The target was a DUF2797 domain-containing protein from Streptomyces, possibly just one domain of it. Its binding site spanned helices, strands and loops, and mixed hydrophobic side chains with charged ones.

Target sequence: MAADTYADDPRPYRVYLAWFGPGLVKVGITGVAREGVRLLEQGALAYCWLGQGPLMAARRAEEVVRHGLGVPDRIPYARKRAARAGGGDCRSELERVHGAARKVPGWPETLEPLPDEVVEHGAVFGLPLPYGGLVRGLRDGAVLVGTVRGVAGPDVHLDVAGEPATVVLDTRRLAGWCLAGVGEDAVTTAGLVERVEEGGEQGELF

Starting nanobody: QVQLQESGGGLVQAGGSLRLSCAASGSVSFILMMGWYRQAPGKQREFVAISLLLYTYLAGSVKGRFTISRDNAKNTVYLQMNSLEPEDTAVYYCNVLQNGVDYWGQGTQVTVSA

Computed backbone of the complex, before any changes:
Amino acid sequence: MAADTYADDPRPYRVYLAWFGPGLVKVGITGVAREGVRLLEQGALAYCWLGQGPLMAARRAEEVVRHGLGVPDRIPYARKRAARAGGGDCRSELERVHGAARKVPGWPETLEPLPDEVVEHGAVFGLPLPYGGLVRGLRDGAVLVGTVRGVAGPDVHLDVAGEPATVVLDTRRLAGWCLAGVGEDAVTTAGLVERVEEGGEQGELF
Amino acid sequence: QVQLQESGGGLVQAGGSLRLSCAASGSVSFILMMGWYRQAPGKQREFVAISLLLYTYLAGSVKGRFTISRDNAKNTVYLQMNSLEPEDTAVYYCNVLQNGVDYWGQGTQVTVSA
């Protein structure tokens, strides 16, 4: 044992099922110290834990769920955003997948199973958050004026004058920008993009 | 690089109050999530509270006794701890999420005597 090895051998990982709306369940892994924060980061509307163990056991369980149940490990943000208008039965869907996962052969021995206790984020995020478009035209001097209605993952949903549904600012796009306040009479000059239907927007992960 | 400076820890009798603060500095841009975790001797680090821009989320064990708030202009998060119990004794760690990267403070000791 090296002198710098801590008694906290590799931090246990948890395997989760995350629900983003009807039919939108994914599987993933997060560290125990993070608890449910990973699910907040991803904008999961509900989740439950499958099991806890070493990293390689968690990765094996994730693979078993993906291949044995066809549960993806990624859902595009466009699909997540479209589903935030509400609806569906997160408890029924998560409990069904959780129960099915326990029956798939190949479950790793070192992953301790966890109960199917569902956690919901609707109130935390401010749902429902109907999706009316995405902020796109960020540039020097661009102005965005609106009222924050809710937050899901990296997305801030705003009421913007003239828009019938909330507009999303993906805060990951603010990396490297300096932000300043604007005067009382300022109007939005940042470009907005109308909602893209399912399958129209790609490349965004988690 | 984001640096986190916690303050406000100390020794307090059961039933007392403490207020922790954590200021983020360095390469700060837009911080979506700021929060607190704690680790008692011989136990794993556990979630305490998080501020997600407009919303807060507290661990069940501290709900009703602790509140979390933030000052976005100062990039500072606060944890108001009331009705402290000996079971709250722990090192409290500040956590900040910026652009998908977690930053952690060095921790501040809170000790609650019976």
């Amino acid at each position: 044992m090296a002198a710098d090895t801590y008694a906290d051998d590799p931090r246990p990982y948890r395997v989760y099922l995350a629900w983003f709306g009807p039919g939108l369940v994914k599987v993933g892994i997060t560290g125990v110290a993070r608890e449910g924060v990973r699910l907040l980061e991803q904008g999961a509307l509900a989740y439950c834990w499958l099991g806890q163990g070493p990293l390689m056991a968690a990765r094996r369980a994730e693979e078993v769920v993906r291949h044995g149940l066809g549960v993806p490990d990624r859902i595009p943000y466009a699909r997540k955003r479209a589903a935030r208008a509400g609806g569906g039965d997160c408890r029924s869907e998560l409990e069904r997948v959780h129960g099915a996962a326990r029956k798939v052969p190949g479950w790793p021995e070192t992953l301790e199973p966890l109960p199917d206790e569902v956690v919901e984020h609707g109130a935390v995020f401010g749902l429902p958050l109907p999706y009316g478009g995405l902020v796109r035209g960020l540039r020097d001097g661009a102005v965005l004026v609106g009222t924050v209605r809710g937050v899901a993952g990296p997305d801030v949903h705003l009421d913007v004058a003239g828009e019938p549904a909330t507009v999303v600012l993906d805060t990951r796009r603010l990396a490297g920008w300096c932000l300043a306040g604007v005067g009382e009479d300022a109007v939005t000059t940042a470009g907005l993009v109308e909602r893209v239907e399912e399958g129209g927007e790609q490349g965004e992960l988690f | 690089q984001v640096q986190l400076q916690e303050s406000g820890g100390g020794l307090v009798q059961a039933g007392g109050s403490l207020r922790l603060s954590c200021a983020a500095s360095g390469s700060v841009s837009f911080i979506l999530m700021m929060g607190w975790y704690r680790q008692a001797p011989g136990k794993q680090r556990e979630f305490v509270a998080i501020s997600l821009l407009l919303y807060t989320y507290l661990a069940g064990s501290v709900k009703g006794r602790f509140t979390i708030s933030r000052d976005n202009a100062k990039n500072t998060v606060y944890l108001q701890m009331n009705s402290l119990e000996p079971e709250d004794t722990a090192v409290y760690y500040c956590n900040v999420l910026q652009n998908g990267v977690d930053y952690w403070g060095q921790g501040t000791q809170v000790t609650v005597s019976a």

Numbering runs sequentially along each chain rather than by an antibody scheme. All structures and binding effects here were computed, and would need confirming by experiment.

The first candidate carried Asp102Gln in CDR3, where the aspartate formed a salt bridge with target Arg34 but sat near the like-charged Glu41. The predicted effect was negative. The variant could not be placed reliably, so one can only infer that the salt bridge outweighed any repulsion.

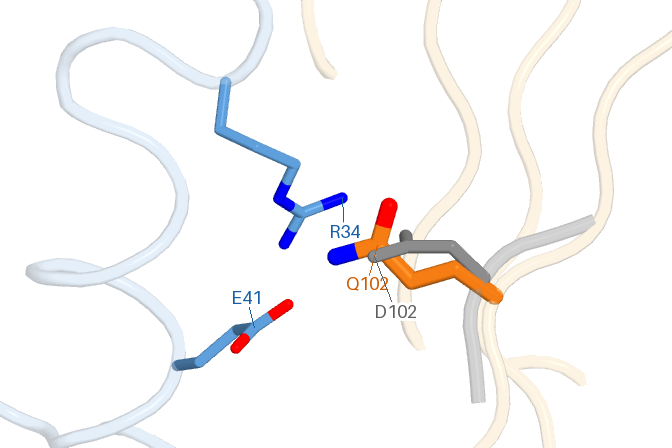
Asp102Gln overlaid on the earlier pose near Arg34 and Glu41, with the old side chain gray, the new one orange and target residues blue. Dashes in these pictures mark polar contacts in a single prediction; a bond that most other predictions lack is treated as absent in the text.

Leu53Thr changed a CDR2 leucine that rested against target Val151 and Val156. Predicted affinity fell sharply relative to the start. No trustworthy pose emerged, though a shorter, more polar side chain plausibly covered those valines poorly.

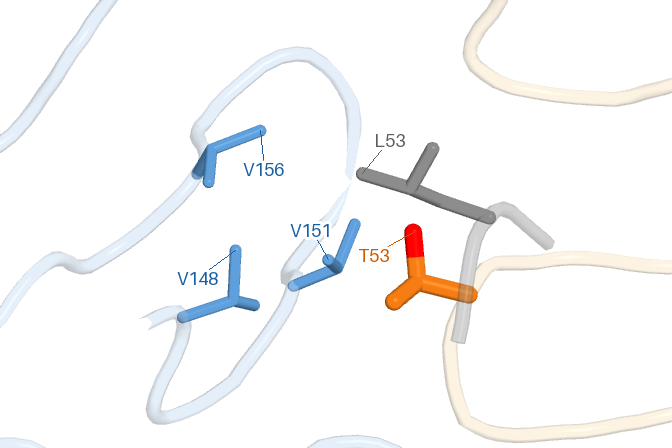
Leu53Thr beside target Val148, Val151 and Val156.

Next door, Leu52Tyr replaced a leucine in contact with target Phe125 and Val151. Computed binding went up, and this became the running best. Tyrosine kept both contacts, reached target Gly153 and hydrogen-bonded to its backbone, while binder Ser29 gained a bond to the backbone of target Leu174. The broad ring probably filled this spot more fully.

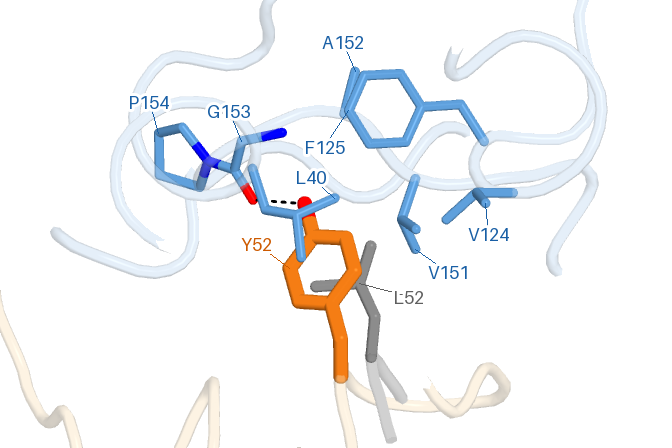
Leu52Tyr among target Phe125, Val151 and Gly153.

Tyr52Phe then removed the hydroxyl from the residue bonded to target Gly153. Predicted affinity hardly moved, and tyrosine stayed. Phenylalanine still touched target Val151 and Gly153, traded Phe125 for Glu41 and made no hydrogen bond, while binder Met33 lost target Leu40. This suggested that the ring mattered more than the bond.

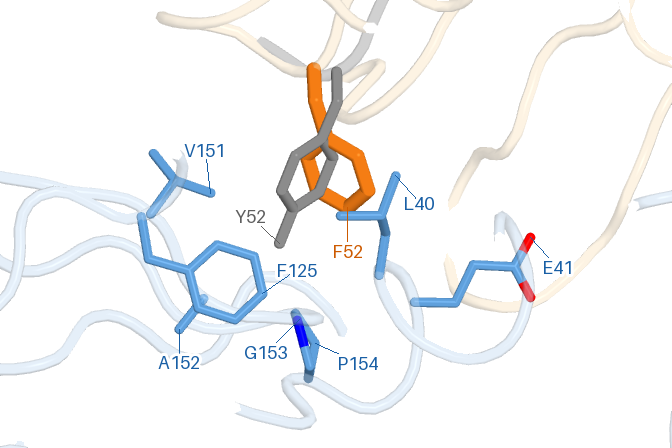
Tyr52Phe with target Glu41, Phe125, Val151 and Gly153.

Also in CDR2, Tyr55Arg replaced a ring lying against target Val124 and Val151. The predicted effect was neutral, leaving the running best unchanged. Arginine retained Val124 and hydrogen-bonded to the backbone of target Arg149, perhaps offsetting the loss of Val151 and of a contact between binder Tyr37 and target Arg34.

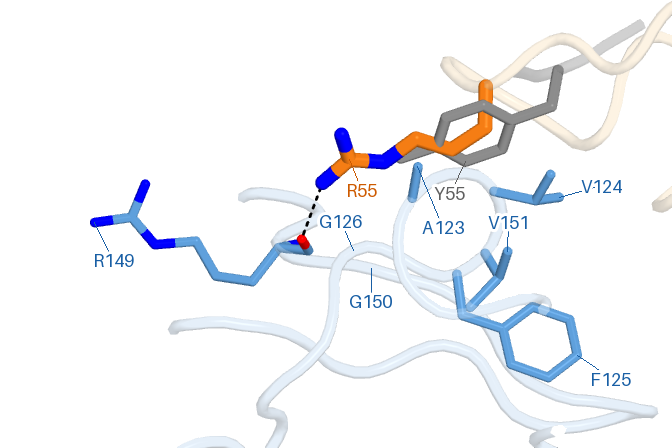
Tyr55Arg near target Val124, Arg149 and Val151.

In CDR1, Ser29Leu replaced the serine bonded to the backbone of target Leu174. Computed binding stayed about level, so serine was kept. Leucine found no stable partner, but binder Asn99 gained contact with target Arg172, and binder Asp102 no longer sat close to target Glu41. These shifts may have balanced the missing bond.

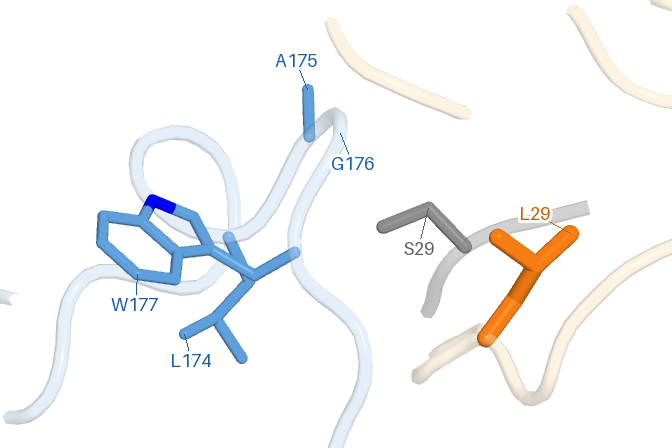
Ser29Leu alongside target Leu174, Ala175, Gly176 and Trp177.

Tyr57Lys altered a CDR2 tyrosine that only grazed target Leu40. Predicted affinity rose, and Lys57 joined Tyr52 in the running best. The lysine merely brushed target Glu35, and binder Ser29 lost its bond to target Leu174, so the contacts did not readily explain the gain. Attraction to the acidic Glu35 was one possibility.

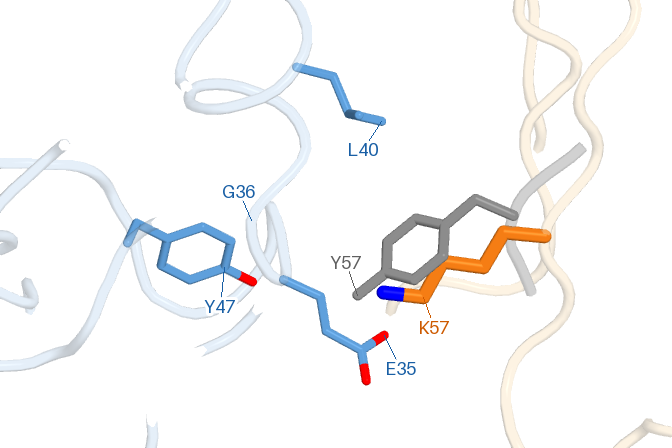
Tyr57Lys near target Glu35 and Leu40.

On that background, Tyr55Gln replaced a ring that now leaned on target Val124. By the model, this candidate was less likely to bind. Glutamine touched the same valine, leaving no clear explanation. It may have offered less hydrophobic surface without supplying the backbone bond that arginine had made.

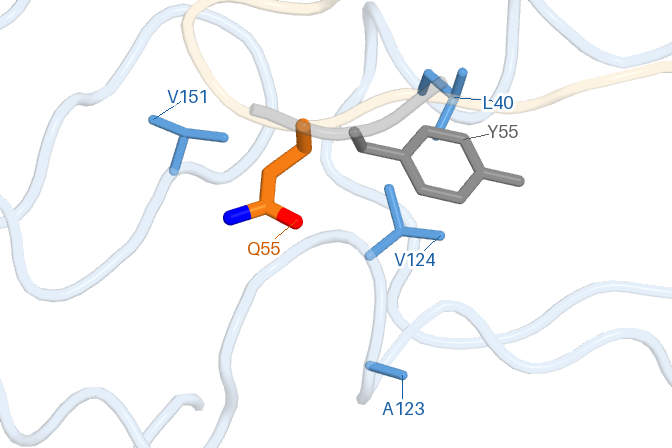
Tyr55Gln beside target Leu40, Val124 and Val151.

Gly100Leu added a side chain to a CDR3 glycine whose backbone hydrogen-bonded to target Glu41. Computed binding went down. Leucine reached target Arg172, but the bond disappeared. Glycine allows backbone shapes that other residues resist, and the loop may have needed one to engage Glu41.

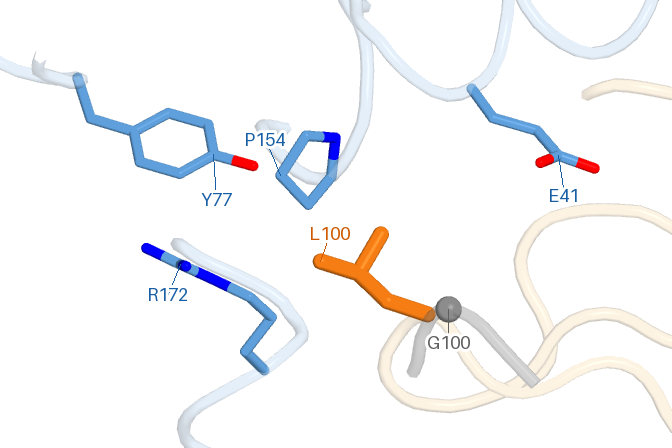
Gly100Leu with target Glu41 and Arg172.

Ser29Ala trimmed a serine that, in the running best, only skimmed target Leu174, Ala175 and Gly176. Predicted affinity was essentially unchanged, and the substitution was not kept. Alanine settled against target Leu174, Trp177 and Leu179. Together with the leucine result, this suggested a tolerant position.

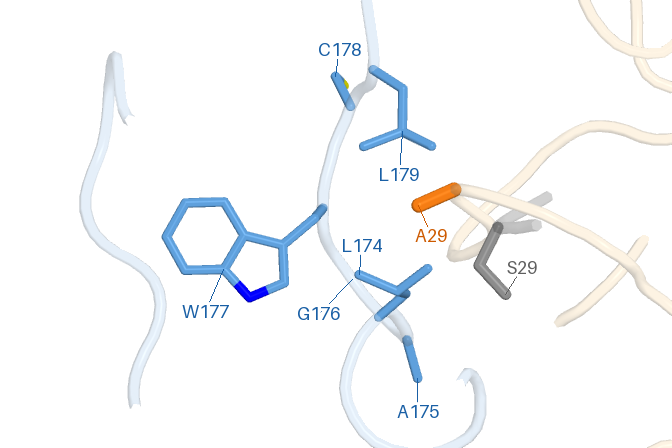
Ser29Ala near target Leu174, Trp177 and Leu179.

Leu97Phe enlarged a CDR3 residue lying against target Glu41. The candidate was about as likely to bind as the running best, by the model, so leucine remained. The ring met the same glutamate, and binder Ser29 regained its bond to target Leu174. Extra hydrophobic bulk apparently offered little in this charged area.

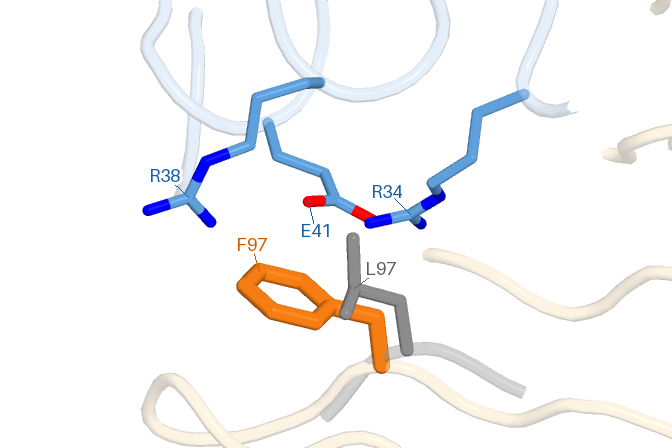
Leu97Phe facing target Arg34, Arg38 and Glu41.

Leu53Phe changed a CDR2 leucine that at this stage contacted target Val151. The predicted effect was positive, and Phe53 was carried forward with Tyr52 and Lys57. The ring spanned target Val148 and Val151, and the bond from binder Ser29 to target Leu174 returned here too. Wider coverage of the valines was the likely benefit.

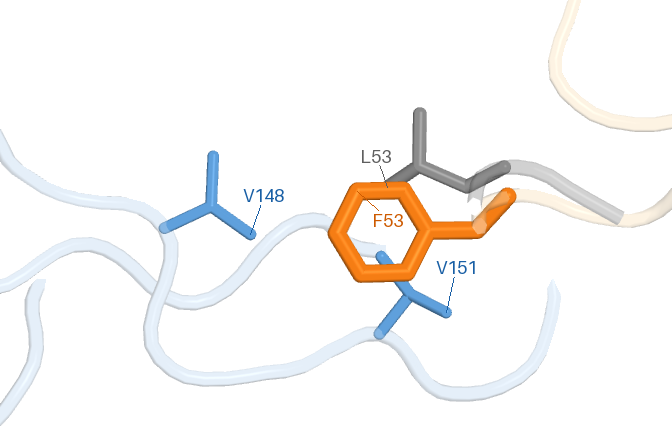
Leu53Phe beside target Val148 and Val151.

Phe53Gln swapped the ring on those valines for a polar amide. Predicted affinity fell. Glutamine held target Val151 but not Val148. Elsewhere, binder Ser29 lost its bond, and contact with target Val156 passed from binder Leu32 to Phe30. As with threonine, polarity seemed a poor match for this patch.

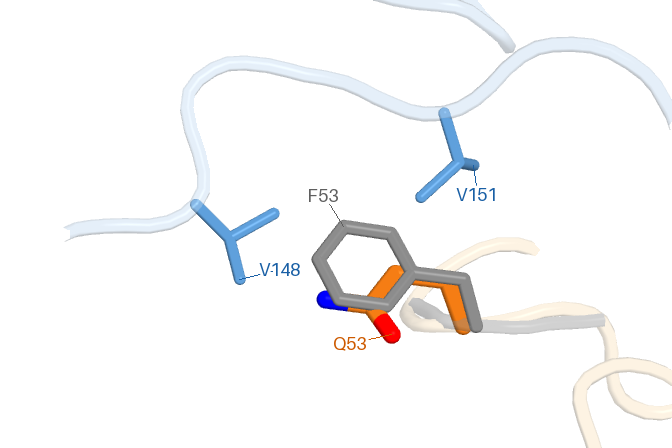
Phe53Gln beside target Val148 and Val151.

Phe30Leu replaced a CDR1 ring nestled against target Thr171 and Leu174. There was little change in computed binding, and the running best stood. Leucine preserved both contacts, while binder Leu32 picked up target Val151, so an aliphatic side chain appeared sufficient here.

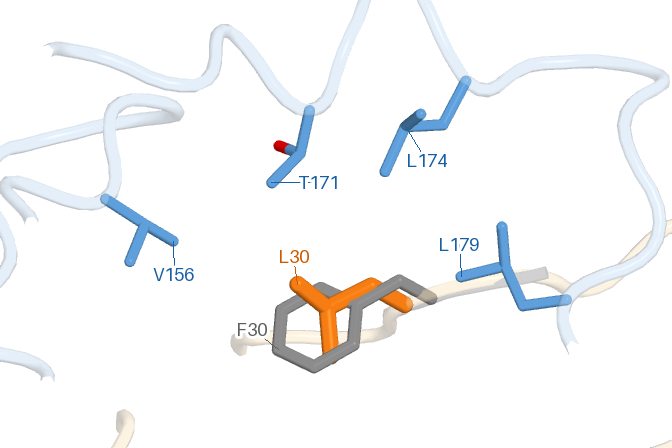
Phe30Leu among target Val156, Thr171, Leu174 and Leu179.

Tyr55Leu changed a tyrosine that by now touched target Leu40 and Val124. This made the nanobody less likely to bind, by the model. Leucine kept both partners, but binder Tyr52 shifted from target Val124 to Leu40, and binder Leu32 lost target Val156. Since arginine had been tolerated and glutamine had not, size or reach may have mattered more than hydrophobicity alone.

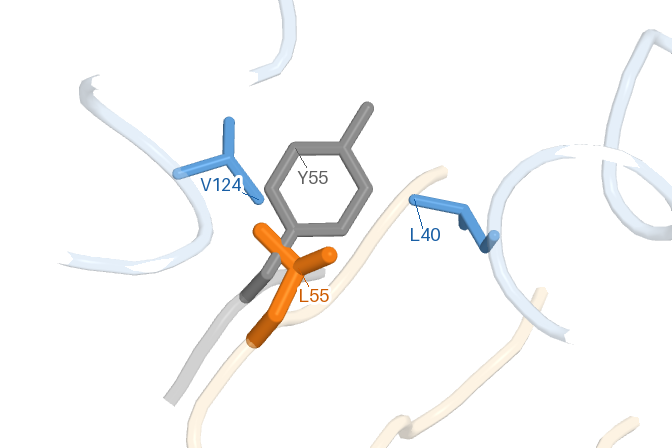
Tyr55Leu next to target Leu40 and Val124.

The best design overall combined Leu52Tyr, Leu53Phe and Tyr57Lys, all in CDR2. Its predicted binding was far better than that of the starting nanobody, although the modelled interface was only moderately certain.

Final sequence: QVQLQESGGGLVQAGGSLRLSCAASGSVSFILMMGWYRQAPGKQREFVAISYFLYTKLAGSVKGRFTISRDNAKNTVYLQMNSLEPEDTAVYYCNVLQNGVDYWGQGTQVTVSA

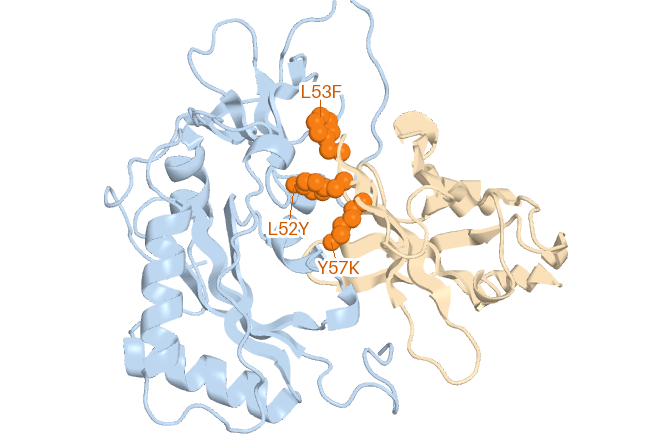
The final complex, with the target pale blue, the binder pale orange and the Leu52Tyr, Leu53Phe and Tyr57Lys side chains as orange spheres.

For this target, the predictions favored large CDR2 side chains over the hydrophobic surface formed by target Val124, Phe125, Val148 and Val151. That meant tyrosine or phenylalanine at binder position 52, phenylalanine at 53 and tyrosine at 55, where arginine did about as well on an earlier background. At 57 they preferred lysine to tyrosine, and in the final model it hydrogen-bonded to the backbone of target Glu35.

Along the target's charged helix, the predictions favored keeping binder Asp102 paired with Arg34 and the backbone of binder Gly100 bonded to Glu41. Binder positions 29, 30 and 97 accepted the substitutions tried without a predicted gain. The changes to avoid, by the model, were a polar residue at 53, glutamine or leucine at 55, a bulky side chain at 100 and loss of the negative charge at 102.